Editing a nanobody against a bacterial peptidyl-prolyl isomerase

Target, peptidyl-prolyl cis-trans isomerase from a Bacteroidota bacterium: MKNITLIFLTLFIFGCSESTVKDSKEQETKKVEKPQATNDNKDHMYAIINTNKGEIKIELAYEVTPLTVANFVALAEGDMPNPYAESGVPYYDGLTFHRVMANFMIQGGDPLATGSGNPGYSFKDEFTYLKHDRPGTLSMANSGPGTNGSQFFITHKDTPWLDGKHTVFGYVVKGQDVVNLIEKGDIIGHIEIVRAGQSAEDFNAIAVFEELK

Starting nanobody binder (both chains numbered sequentially): QVQLQESGGGLVQAGGSLRLSCAASERLDSILYVGWFRQGPGKEREFAAAIMWSFGYTYYADSVKGRFTISRDNDKNTVYLQMNSLKPDDTAVYYCAADSGFLLRLPLREEGMDYWGQGTQVTVSS

Backbone model:
Amino acid sequence: MKNITLIFLTLFIFGCSESTVKDSKEQETKKVEKPQATNDNKDHMYAIINTNKGEIKIELAYEVTPLTVANFVALAEGDMPNPYAESGVPYYDGLTFHRVMANFMIQGGDPLATGSGNPGYSFKDEFTYLKHDRPGTLSMANSGPGTNGSQFFITHKDTPWLDGKHTVFGYVVKGQDVVNLIEKGDIIGHIEIVRAGQSAEDFNAIAVFEELK
Amino acid sequence: QVQLQESGGGLVQAGGSLRLSCAASERLDSILYVGWFRQGPGKEREFAAAIMWSFGYTYYADSVKGRFTISRDNDKNTVYLQMNSLKPDDTAVYYCAADSGFLLRLPLREEGMDYWGQGTQVTVSS
């Protein structure tokens, strides 16, 4: 639980910034409210990947990369037509991390577990200001421009040489230790999508994908 | 090699209940899905329900959702199908099946199942 602002948190960073001593505008305050575990009024969308080694919680950038997030969410919830799973069965359930490279990334989401599988379609890249700049970057695997399907990877470290070549659409917020323990063949049991707030609740993955693809 | 043995089938009146069991000859630790398919008179065999063995996630065909419940007993290597509110359309041979997940990634499709039981008849009378 974050306590109070006043200094710390946020405003003084390098100490050498100016605005310190001053000022932030105060907000119309409240009267009897309890602090929340997150002090953030923004809406959020998370993916919780449940693996045989534990959970990985990822914040999905559904507003910055809506096309890519829509694809991922629709597959995770079983809403995307495909030739592999029964209708309504979540696409990623039971798939593996078929490619794991030490000190680089873990890759999964291929129903064939060969690196060649896709959900029966491909779609364009969605490059934005999001970068492979930290451990736990969630990004789309591909075989060249515009070949996104269902395969994704999560990094062990920053991988800036991938910027502009793979669409980044989220970052791990909890469970990097699980990412670091994943080995080839480890299983995705299920990917739960958590929608926190009205804009996340209103995000209709199938409609967004159809509009933007 | 896993051998699957179904039991619990029989005749029941519409609205009634039955509980099917599927016992495995060996531990199911390396099995991804265990579940039930059914084949009604003159129909193709279709998915009914499954459980992802290690994780416990359950999956149901729309036609049985809310009426059937799949569960497992890890210690007995057994899967159960509790069938409530049975209808004449539920009349079928019910097959236990298991998917190792080894090579084929056809989740919960008949073609993706590696092991099959011999089936048990369920007959729901009007």
């Amino acid at each position: 639980m974050k306590n109070i602002t006043l200094i710390f948190l946020t405003l003084f960073i390098f100490g050498c910034s100016e605005s310190t001593v001053k000022d932030s505008k105060e907000q119309e305050t409240k009267k009897v409210e309890k602090p929340q575990a997150t002090n953030d009024n923004k809406d959020h969308m998370y993916a919780i990947i449940n693996t045989n080694k534990g959970e990985i919680k990822i914040e999905l950038a559904y507003e910055v990369t809506p096309l890519t997030v829509a694809n991922f969410v629709a597959l995770a919830e079983g809403d995307m037509p495909n030739p592999y799973a029964e209708s309504g069965v979540p696409y990623y359930d039971g798939l593996t991390f078929h490619r794991v490279m030490a000190n680089f990334m873990i890759q999964g989401g291929d129903p064939l577990a060969t690196g060649s599988g896709n959900p029966g379609y491909s779609f364009k890249d969605e490059f934005t200001y999001l970068k492979h700049d930290r451990p736990g970057t969630l990004s789309m695997a591909n075989s060249g421009p515009g070949t996104n399907g269902s395969q994704f990877f999560i990094t062990h470290k920053d991988t800036p040489w991938l910027d502009g070549k793979h669409t980044v659409f989220g970052y791990v917020v909890k469970g990097q230790d699980v990412v670091n323990l994943i080995e080839k063949g480890d299983i995705i049991g299920h990917i739960e999508i958590v929608r926190a707030g009205q804009s996340a609740e209103d995000f209709n993955a199938i409609a967004v994908f159809e509009e933007l693809k | 090699q896993v051998q699957l043995q179904e039991s619990g089938g029989g005749l029941v009146q519409a609205g009634g209940s039955l509980r099917l069991s599927c016992a495995a000859s060996e531990r199911l630790d390396s099995i991804l899905y265990v579940g039930w398919f059914r084949q009604g008179p003159g129909k193709e065999r279709e998915f009914a329900a499954a459980i992802m063995w290690s994780f416990g996630y359950t999956y149901y065909a729309d036609s049985v959702k809310g009426r059937f419940t799949i569960s497992r007993d890890n210690d007995k290597n057994t899967v159960y199908l509790q069938m409530n509110s049975l209808k004449p359309d539920d009349t079928a041979v019910y097959y236990c099946a298991a998917d190792s997940g080894f090579l084929l990634r056809l989740p919960l499709r008949e073609e993706g199942m590696d092991y099959w039981g011999q089936g048990t008849q369920v007959t729901v009378s009007s």

All structures and binding outcomes here are predictions from modelled complexes, not measurements.

1. Q: Could the binder edit p.Arg105Ser give a tighter predicted hold on the target? A: No, a looser one. In CDR3, Arg105 rests against target Pro111. Serine makes a backbone-to-backbone hydrogen bond there and touches target Leu112, but the pose shifts and binder Arg109 leaves target Glu86. The long arginine may help position the loop. The starting design remains the parent sequence, the best so far.

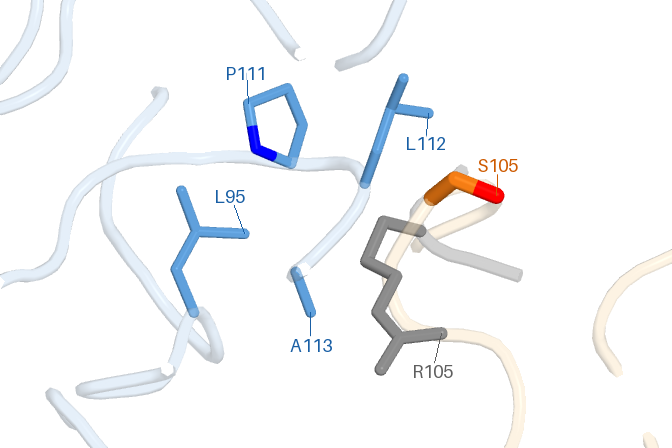
p.Arg105Ser near target Pro111 and Leu112, with the old side chain gray, the new one orange and target residues blue. In every panel, a dashed line is a polar contact in that particular model; some don't hold up in repeat predictions, and the text doesn't count them.

2. Q: How does p.Pro107Thr affect the predicted favourability of binding? A: It goes up. This CDR3 position keeps its contact with target Ala85 and adds a backbone hydrogen bond with target Glu86. Binder framework residue Phe47 also reaches Glu86, and binder Tyr59 meets target Val89. Removing proline's ring may let the two loops align better. This mutant becomes the parent sequence.

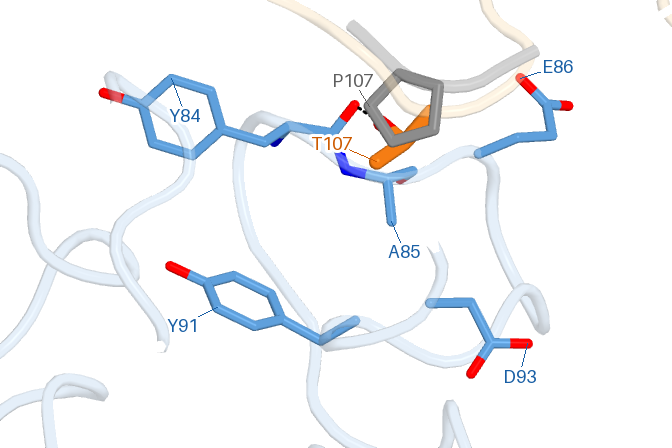
p.Pro107Thr beside target Tyr84, Ala85 and Glu86.

3. Q: Is the p.Phe55Asn mutant predicted to outperform the parent sequence? A: No, it underperforms badly. Phe55 in CDR2 lies across target Thr51, Asn52, Ile187 and Gly189; with asparagine, no reliable binding pose emerges. A small polar amide probably cannot replace the ring's broad nonpolar surface.

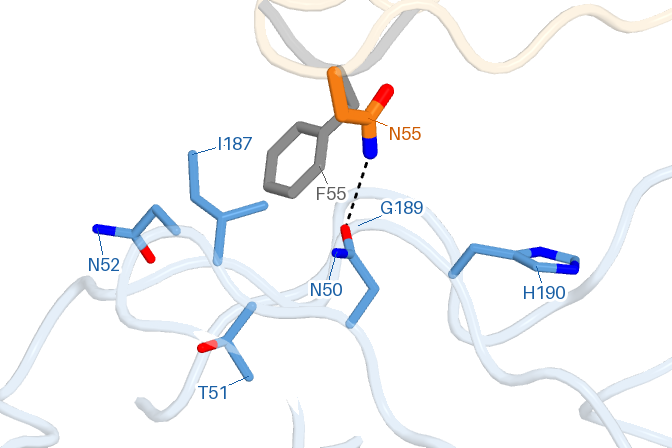
p.Phe55Asn with target Thr51, Asn52, Ile187 and Gly189.

4. Q: Is p.Ser54Asn favourable or unfavourable for predicted binding? A: Neither; it looks neutral. Neither serine nor asparagine at this CDR2 position keeps a stable contact with the target, which likely explains the tolerance. The parent sequence stays.

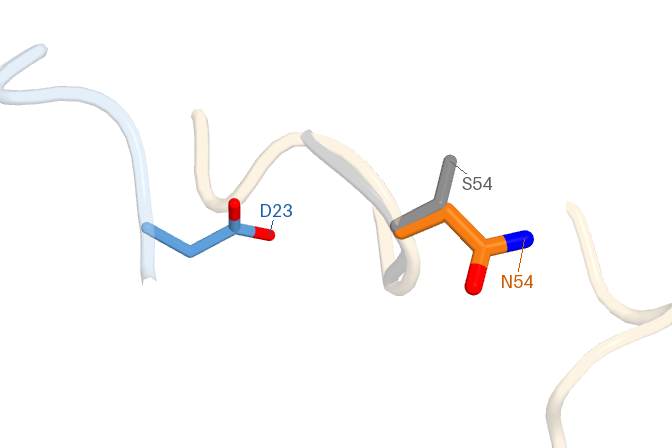
p.Ser54Asn and target Asp23, with the old binder overlaid on the new pose.

5. Q: Does p.Leu32Thr make the binder bind better in the model? A: No, it binds worse. Leu32 in CDR1 sits against target Gly94, which threonine only grazes. Glycine has no side chain to offer, so the binder probably needs leucine's reach to close the gap.

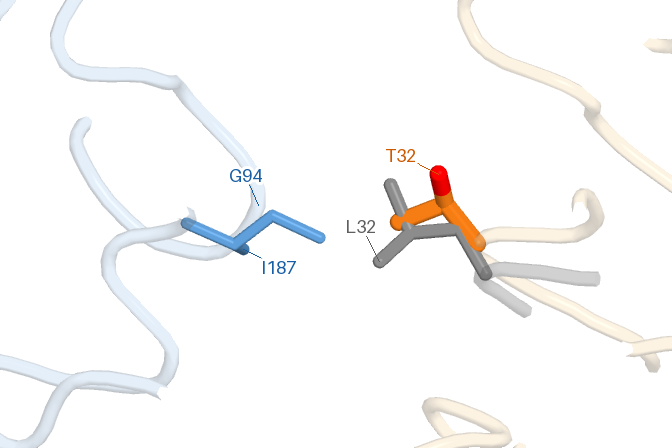
p.Leu32Thr near target Gly94 and Ile187.

6. Q: Could p.Leu104Asn + p.Glu110Arg tighten the predicted hold? A: Yes, the hold is tighter. In CDR3, Leu104 touches target Leu112, whereas asparagine finds no lasting partner, and position 110 has none before or after. The contacts do not explain the gain. Loop shape or the charge reversal could matter, but neither edit can be credited alone. Both enter the parent sequence.

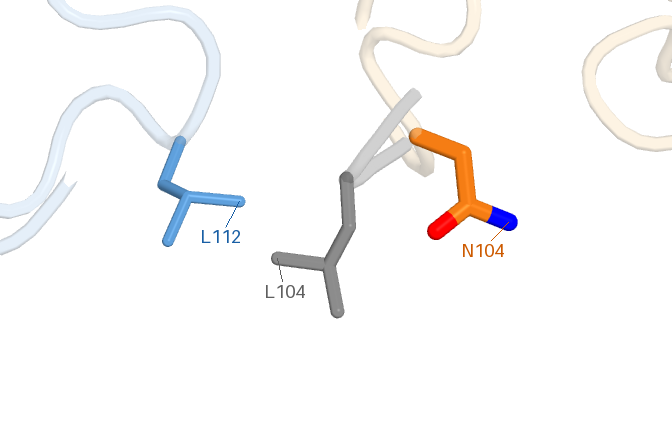
p.Leu104Asn beside target Leu112.

7. Q: How does p.Ser54Asn + p.Tyr57Phe + p.Phe102Gly + p.Leu103Ile affect the predicted favourability of binding? A: It goes up. In CDR2, Phe57 keeps tyrosine's contacts with target Gly189 and His190 and adds Asn50. In CDR3, Ile103 brushes target Pro111, Leu112 and Ala113, where leucine had no firm contact. Positions 54 and 102 remain unengaged. Binder Asn104 gains a backbone hydrogen bond with target Pro111, though binder Tyr59 leaves target Val89. CDR3 may be better seated, but no single edit is isolated. All four join the parent sequence.

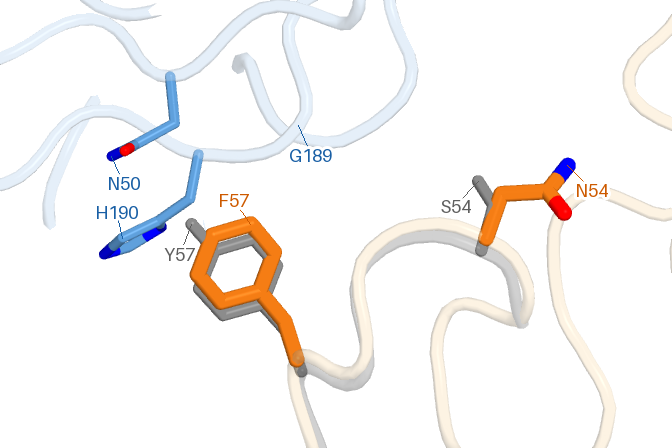
p.Tyr57Phe and p.Ser54Asn with target Asn50, Gly189 and His190.

8. Q: Is the p.Tyr33Arg + p.Asn104Leu mutant predicted to outperform the parent sequence? A: No, it falls far short. Arg33 in CDR1 preserves tyrosine's hydrogen bond to the backbone of target Asp93. Leu104 loses asparagine's backbone bond with target Pro111 and only skims Tyr84, Pro111 and Leu112. Either the missing aromatic ring or a less well seated CDR3 could be responsible.

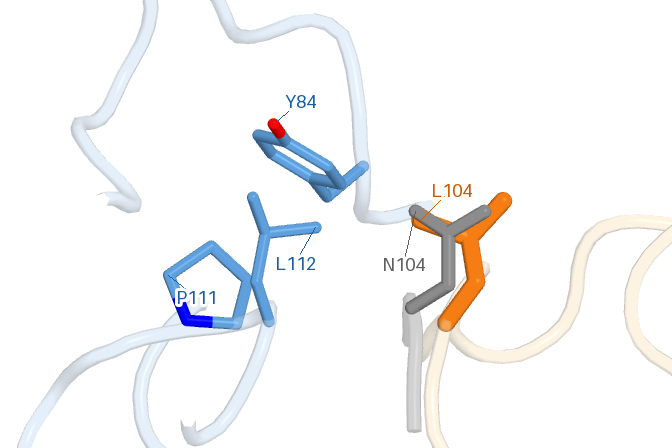
p.Asn104Leu near target Tyr84, Pro111 and Leu112.

9. Q: Is p.Phe57Tyr favourable or unfavourable for predicted binding? A: Neither; it looks neutral. Both rings lie against target Gly189 and His190. Tyrosine hydrogen-bonds to target Asn50, which phenylalanine simply touches, and binder Tyr59 regains target Val89. The hydroxyl seems optional, so its removal is unlikely to explain mutant 7's gain. Phe57 stays.

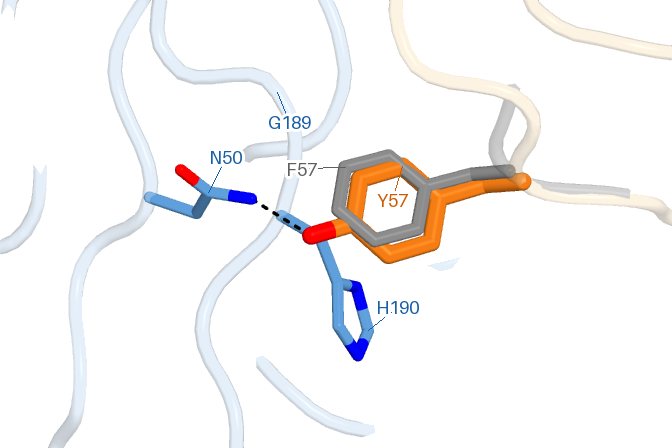
p.Phe57Tyr with target Asn50, Gly189 and His190.

10. Q: Does p.Arg109Met improve modelled binding? A: No, it binds much worse. Arg109 in CDR3 lies along target Ala85 and Glu86, while methionine holds neither. The pose shifts: binder Leu106 meets target Pro111, but binder Phe47 leaves target Glu86 and binder Asn104 loses target Pro111 and Leu112. Methionine is long but uncharged, suggesting that positive charge suits the surroundings of the acidic Glu86.

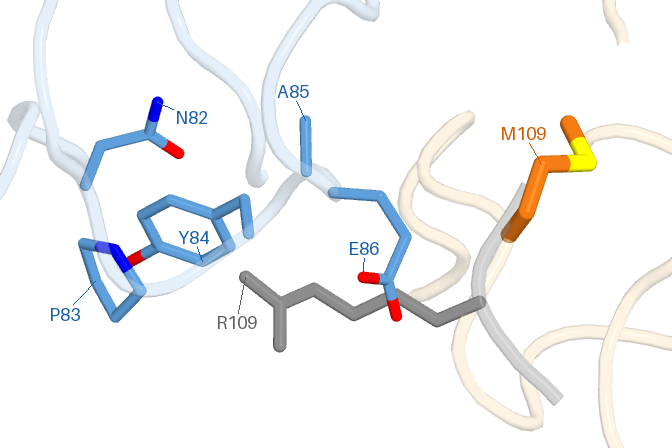
p.Arg109Met near target Tyr84, Ala85 and Glu86.

11. Q: Could p.Ile103Val tighten the predicted hold? A: No, the hold stays similar. Isoleucine's light touches on target Pro111, Leu112 and Ala113 give way to a firmer contact with Ala113, while binder Asn104 slips off Leu112. Either branched side chain appears adequate at this edge. Ile103 stays.

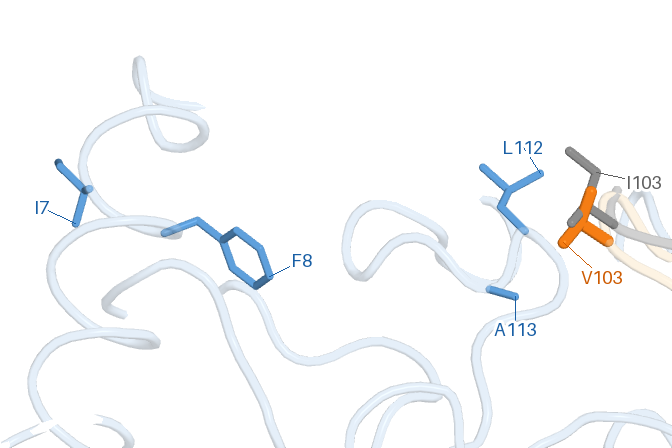
p.Ile103Val beside target Leu112 and Ala113.

12. Q: How does p.Leu32Thr affect the predicted favourability of binding in the current parent sequence? A: It goes down. Threonine again hardly reaches target Gly94, and binder Asn104 also loses its backbone bond with target Pro111. The same result in two backgrounds supports a preference for the longer, nonpolar leucine.

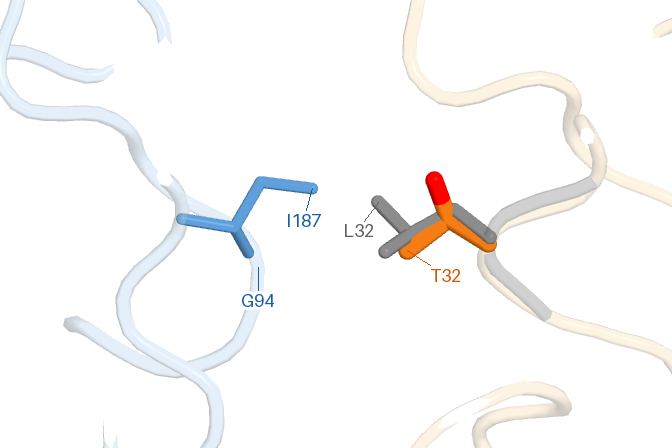
p.Leu32Thr with target Gly94 and Ile187.

13. Q: Is the p.Leu108Asn mutant predicted to outperform the parent sequence? A: No, it underperforms by a wide margin. Leu108 in CDR3 makes a hydrophobic contact with target Val89 that asparagine does not keep. The pose moves, binder Asn104 and Arg105 lose their backbone bonds with target Pro111, and Asn104 leaves target Leu112. Leucine's fit may therefore steady much of the loop.

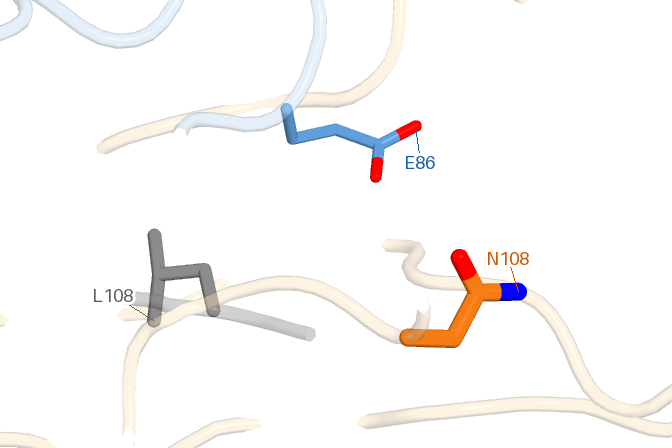
p.Leu108Asn and target Glu86, with the old binder overlaid on the new pose.

14. Q: Is p.Tyr59Leu favourable or unfavourable for predicted binding? A: Strongly unfavourable. Tyr59 in CDR2 touches target Pro90 and Asp93 and hydrogen-bonds to Asp93. Leucine contacts Val89 and Pro90 but has no hydroxyl to offer the aspartate. Binder Tyr33 and Asn104 also lose their bonds to the target backbone, and binder Phe47 leaves target Glu86. Tyrosine seems to support contacts well beyond its own.

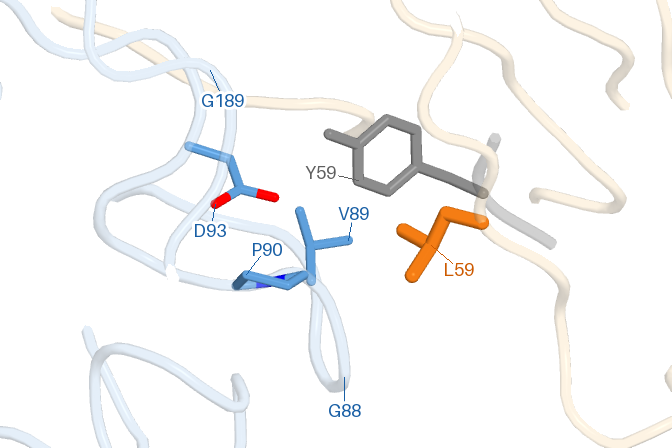
p.Tyr59Leu near target Val89, Pro90 and Asp93.

15. Q: Does p.Phe57His + p.Leu108Tyr improve modelled binding? A: No, it binds far worse. His57 hydrogen-bonds to target Asn50 and keeps His190 but loses Gly189. Tyr108 gives up leucine's contact with target Val89. Binder Phe47 leaves target Glu86, and binder Asn104 and Arg105 lose their backbone bonds with target Pro111. The resemblance to mutant 13 suggests that tyrosine fits poorly at 108, though histidine may contribute.

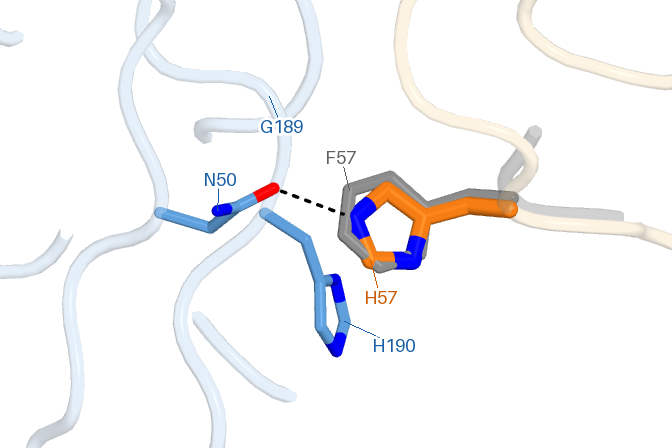
p.Phe57His with target Asn50, Gly189 and His190.

16. Q: Could p.Tyr33His + p.Met52Asn + p.Tyr59Trp + p.Asn104Trp tighten the predicted hold? A: No, it is far looser, and the model settles on no dependable pose. In the parent sequence, Tyr33 and Tyr59 hydrogen-bond to target Asp93, CDR2's Met52 touches target Asp93 and Gly189, and Asn104 engages target Pro111 and Leu112. Changing so much around Asp93 plausibly disrupts the fit, but the edits cannot be separated.

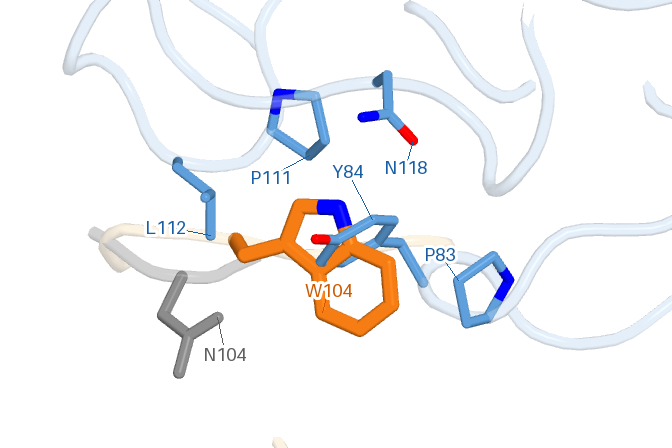
p.Asn104Trp near target Tyr84, Pro111 and Leu112, with the mutant overlaid on the earlier design's pose.

17. Q: How does p.Asn54Ser + p.Phe57Tyr + p.Asn104Leu + p.Thr107Val affect the predicted favourability of binding? A: It drops sharply. Ser54 stays unengaged, and Tyr57 bonds to target Asn50 while keeping Gly189 and His190. Leu104 trades target Pro111 and Leu112 for Val89. Val107 loses threonine's contact with target Ala85 and its backbone bonds with Tyr84 and Glu86. The pose shifts, and binder Tyr33, Phe47 and Tyr59 lose contacts too. Swaps at 54 and 57 were neutral alone, so the two CDR3 edits, both removing polar groups, are the likelier cause.

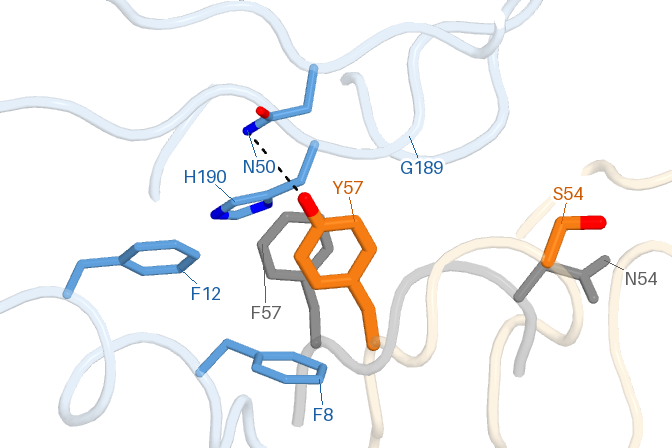
p.Phe57Tyr and p.Asn54Ser with target Asn50, Gly189 and His190.

18. Q: Is the p.Asn104Asp + p.Leu106Asp + p.Thr107Glu + p.Leu108Ile mutant predicted to outperform the parent sequence? A: No, it does far worse, yielding no trustworthy pose. In the parent sequence, Asn104 engages target Pro111 and Leu112, Leu106 meets target Tyr84, Thr107 follows target Tyr84 to Glu86, and Leu108 meets target Val89. Three new negative charges may repel Glu86 and suit the nonpolar surfaces poorly, though no edit is isolated.

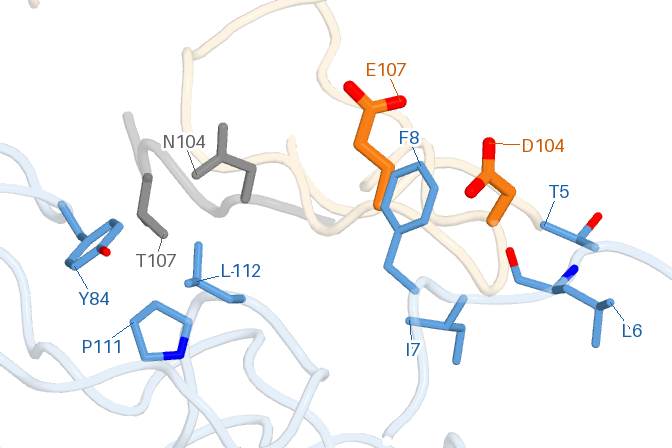
p.Thr107Glu and p.Asn104Asp near target Tyr84, Pro111 and Leu112, with the mutant overlaid on the earlier design's pose.

The best design overall is mutant 7, which is predicted to bind far better than the start and has a confidently modelled interface. It carries p.Ser54Asn + p.Tyr57Phe + p.Phe102Gly + p.Leu103Ile + p.Leu104Asn + p.Pro107Thr + p.Glu110Arg.

Its sequence: QVQLQESGGGLVQAGGSLRLSCAASERLDSILYVGWFRQGPGKEREFAAAIMWNFGFTYYADSVKGRFTISRDNDKNTVYLQMNSLKPDDTAVYYCAADSGGINRLTLRREGMDYWGQGTQVTVSS

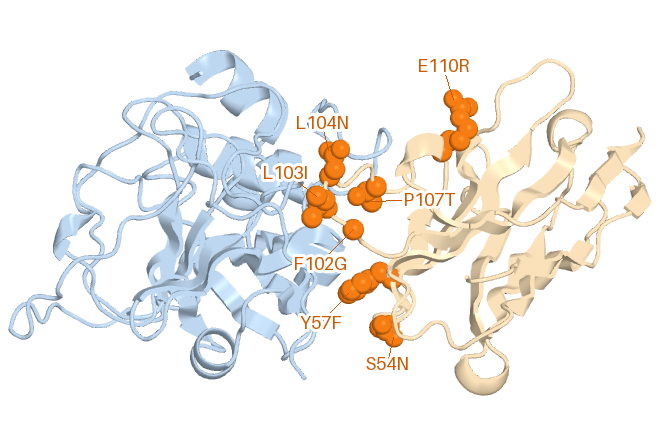
The whole final complex, with the target pale blue, the binder pale orange and side chains that differ from the start as orange spheres.

Against the target's strands, the predictions favour large, mostly nonpolar binder side chains: Phe55 over Thr51, Asn52, Ile187 and Gly189, phenylalanine or tyrosine at 57 over Gly189 and His190, and Leu32 reaching Gly94. At target Asp93 they favour binder Tyr59, which offers both a ring and a hydroxyl. Binder Tyr33 and Met52 also engage Asp93, but are never edited alone.

In the binder's CDR3, they favour Thr107 running along target Tyr84 to Glu86, a hydrophobic Leu108 against target Val89, a positive Arg109 beside target Glu86 and a long Arg105 at target Pro111. Binder Asn104, bonded through its backbone to Pro111, and Leu106, against Tyr84, complete this surface on less direct evidence. Positions 54 and 103 tolerate conservative swaps.

The predictions argue against small polar replacements at binder positions 32, 55, 105 and 108, leucine at 59, methionine at 109 and, more tentatively, a cluster of acidic residues in CDR3.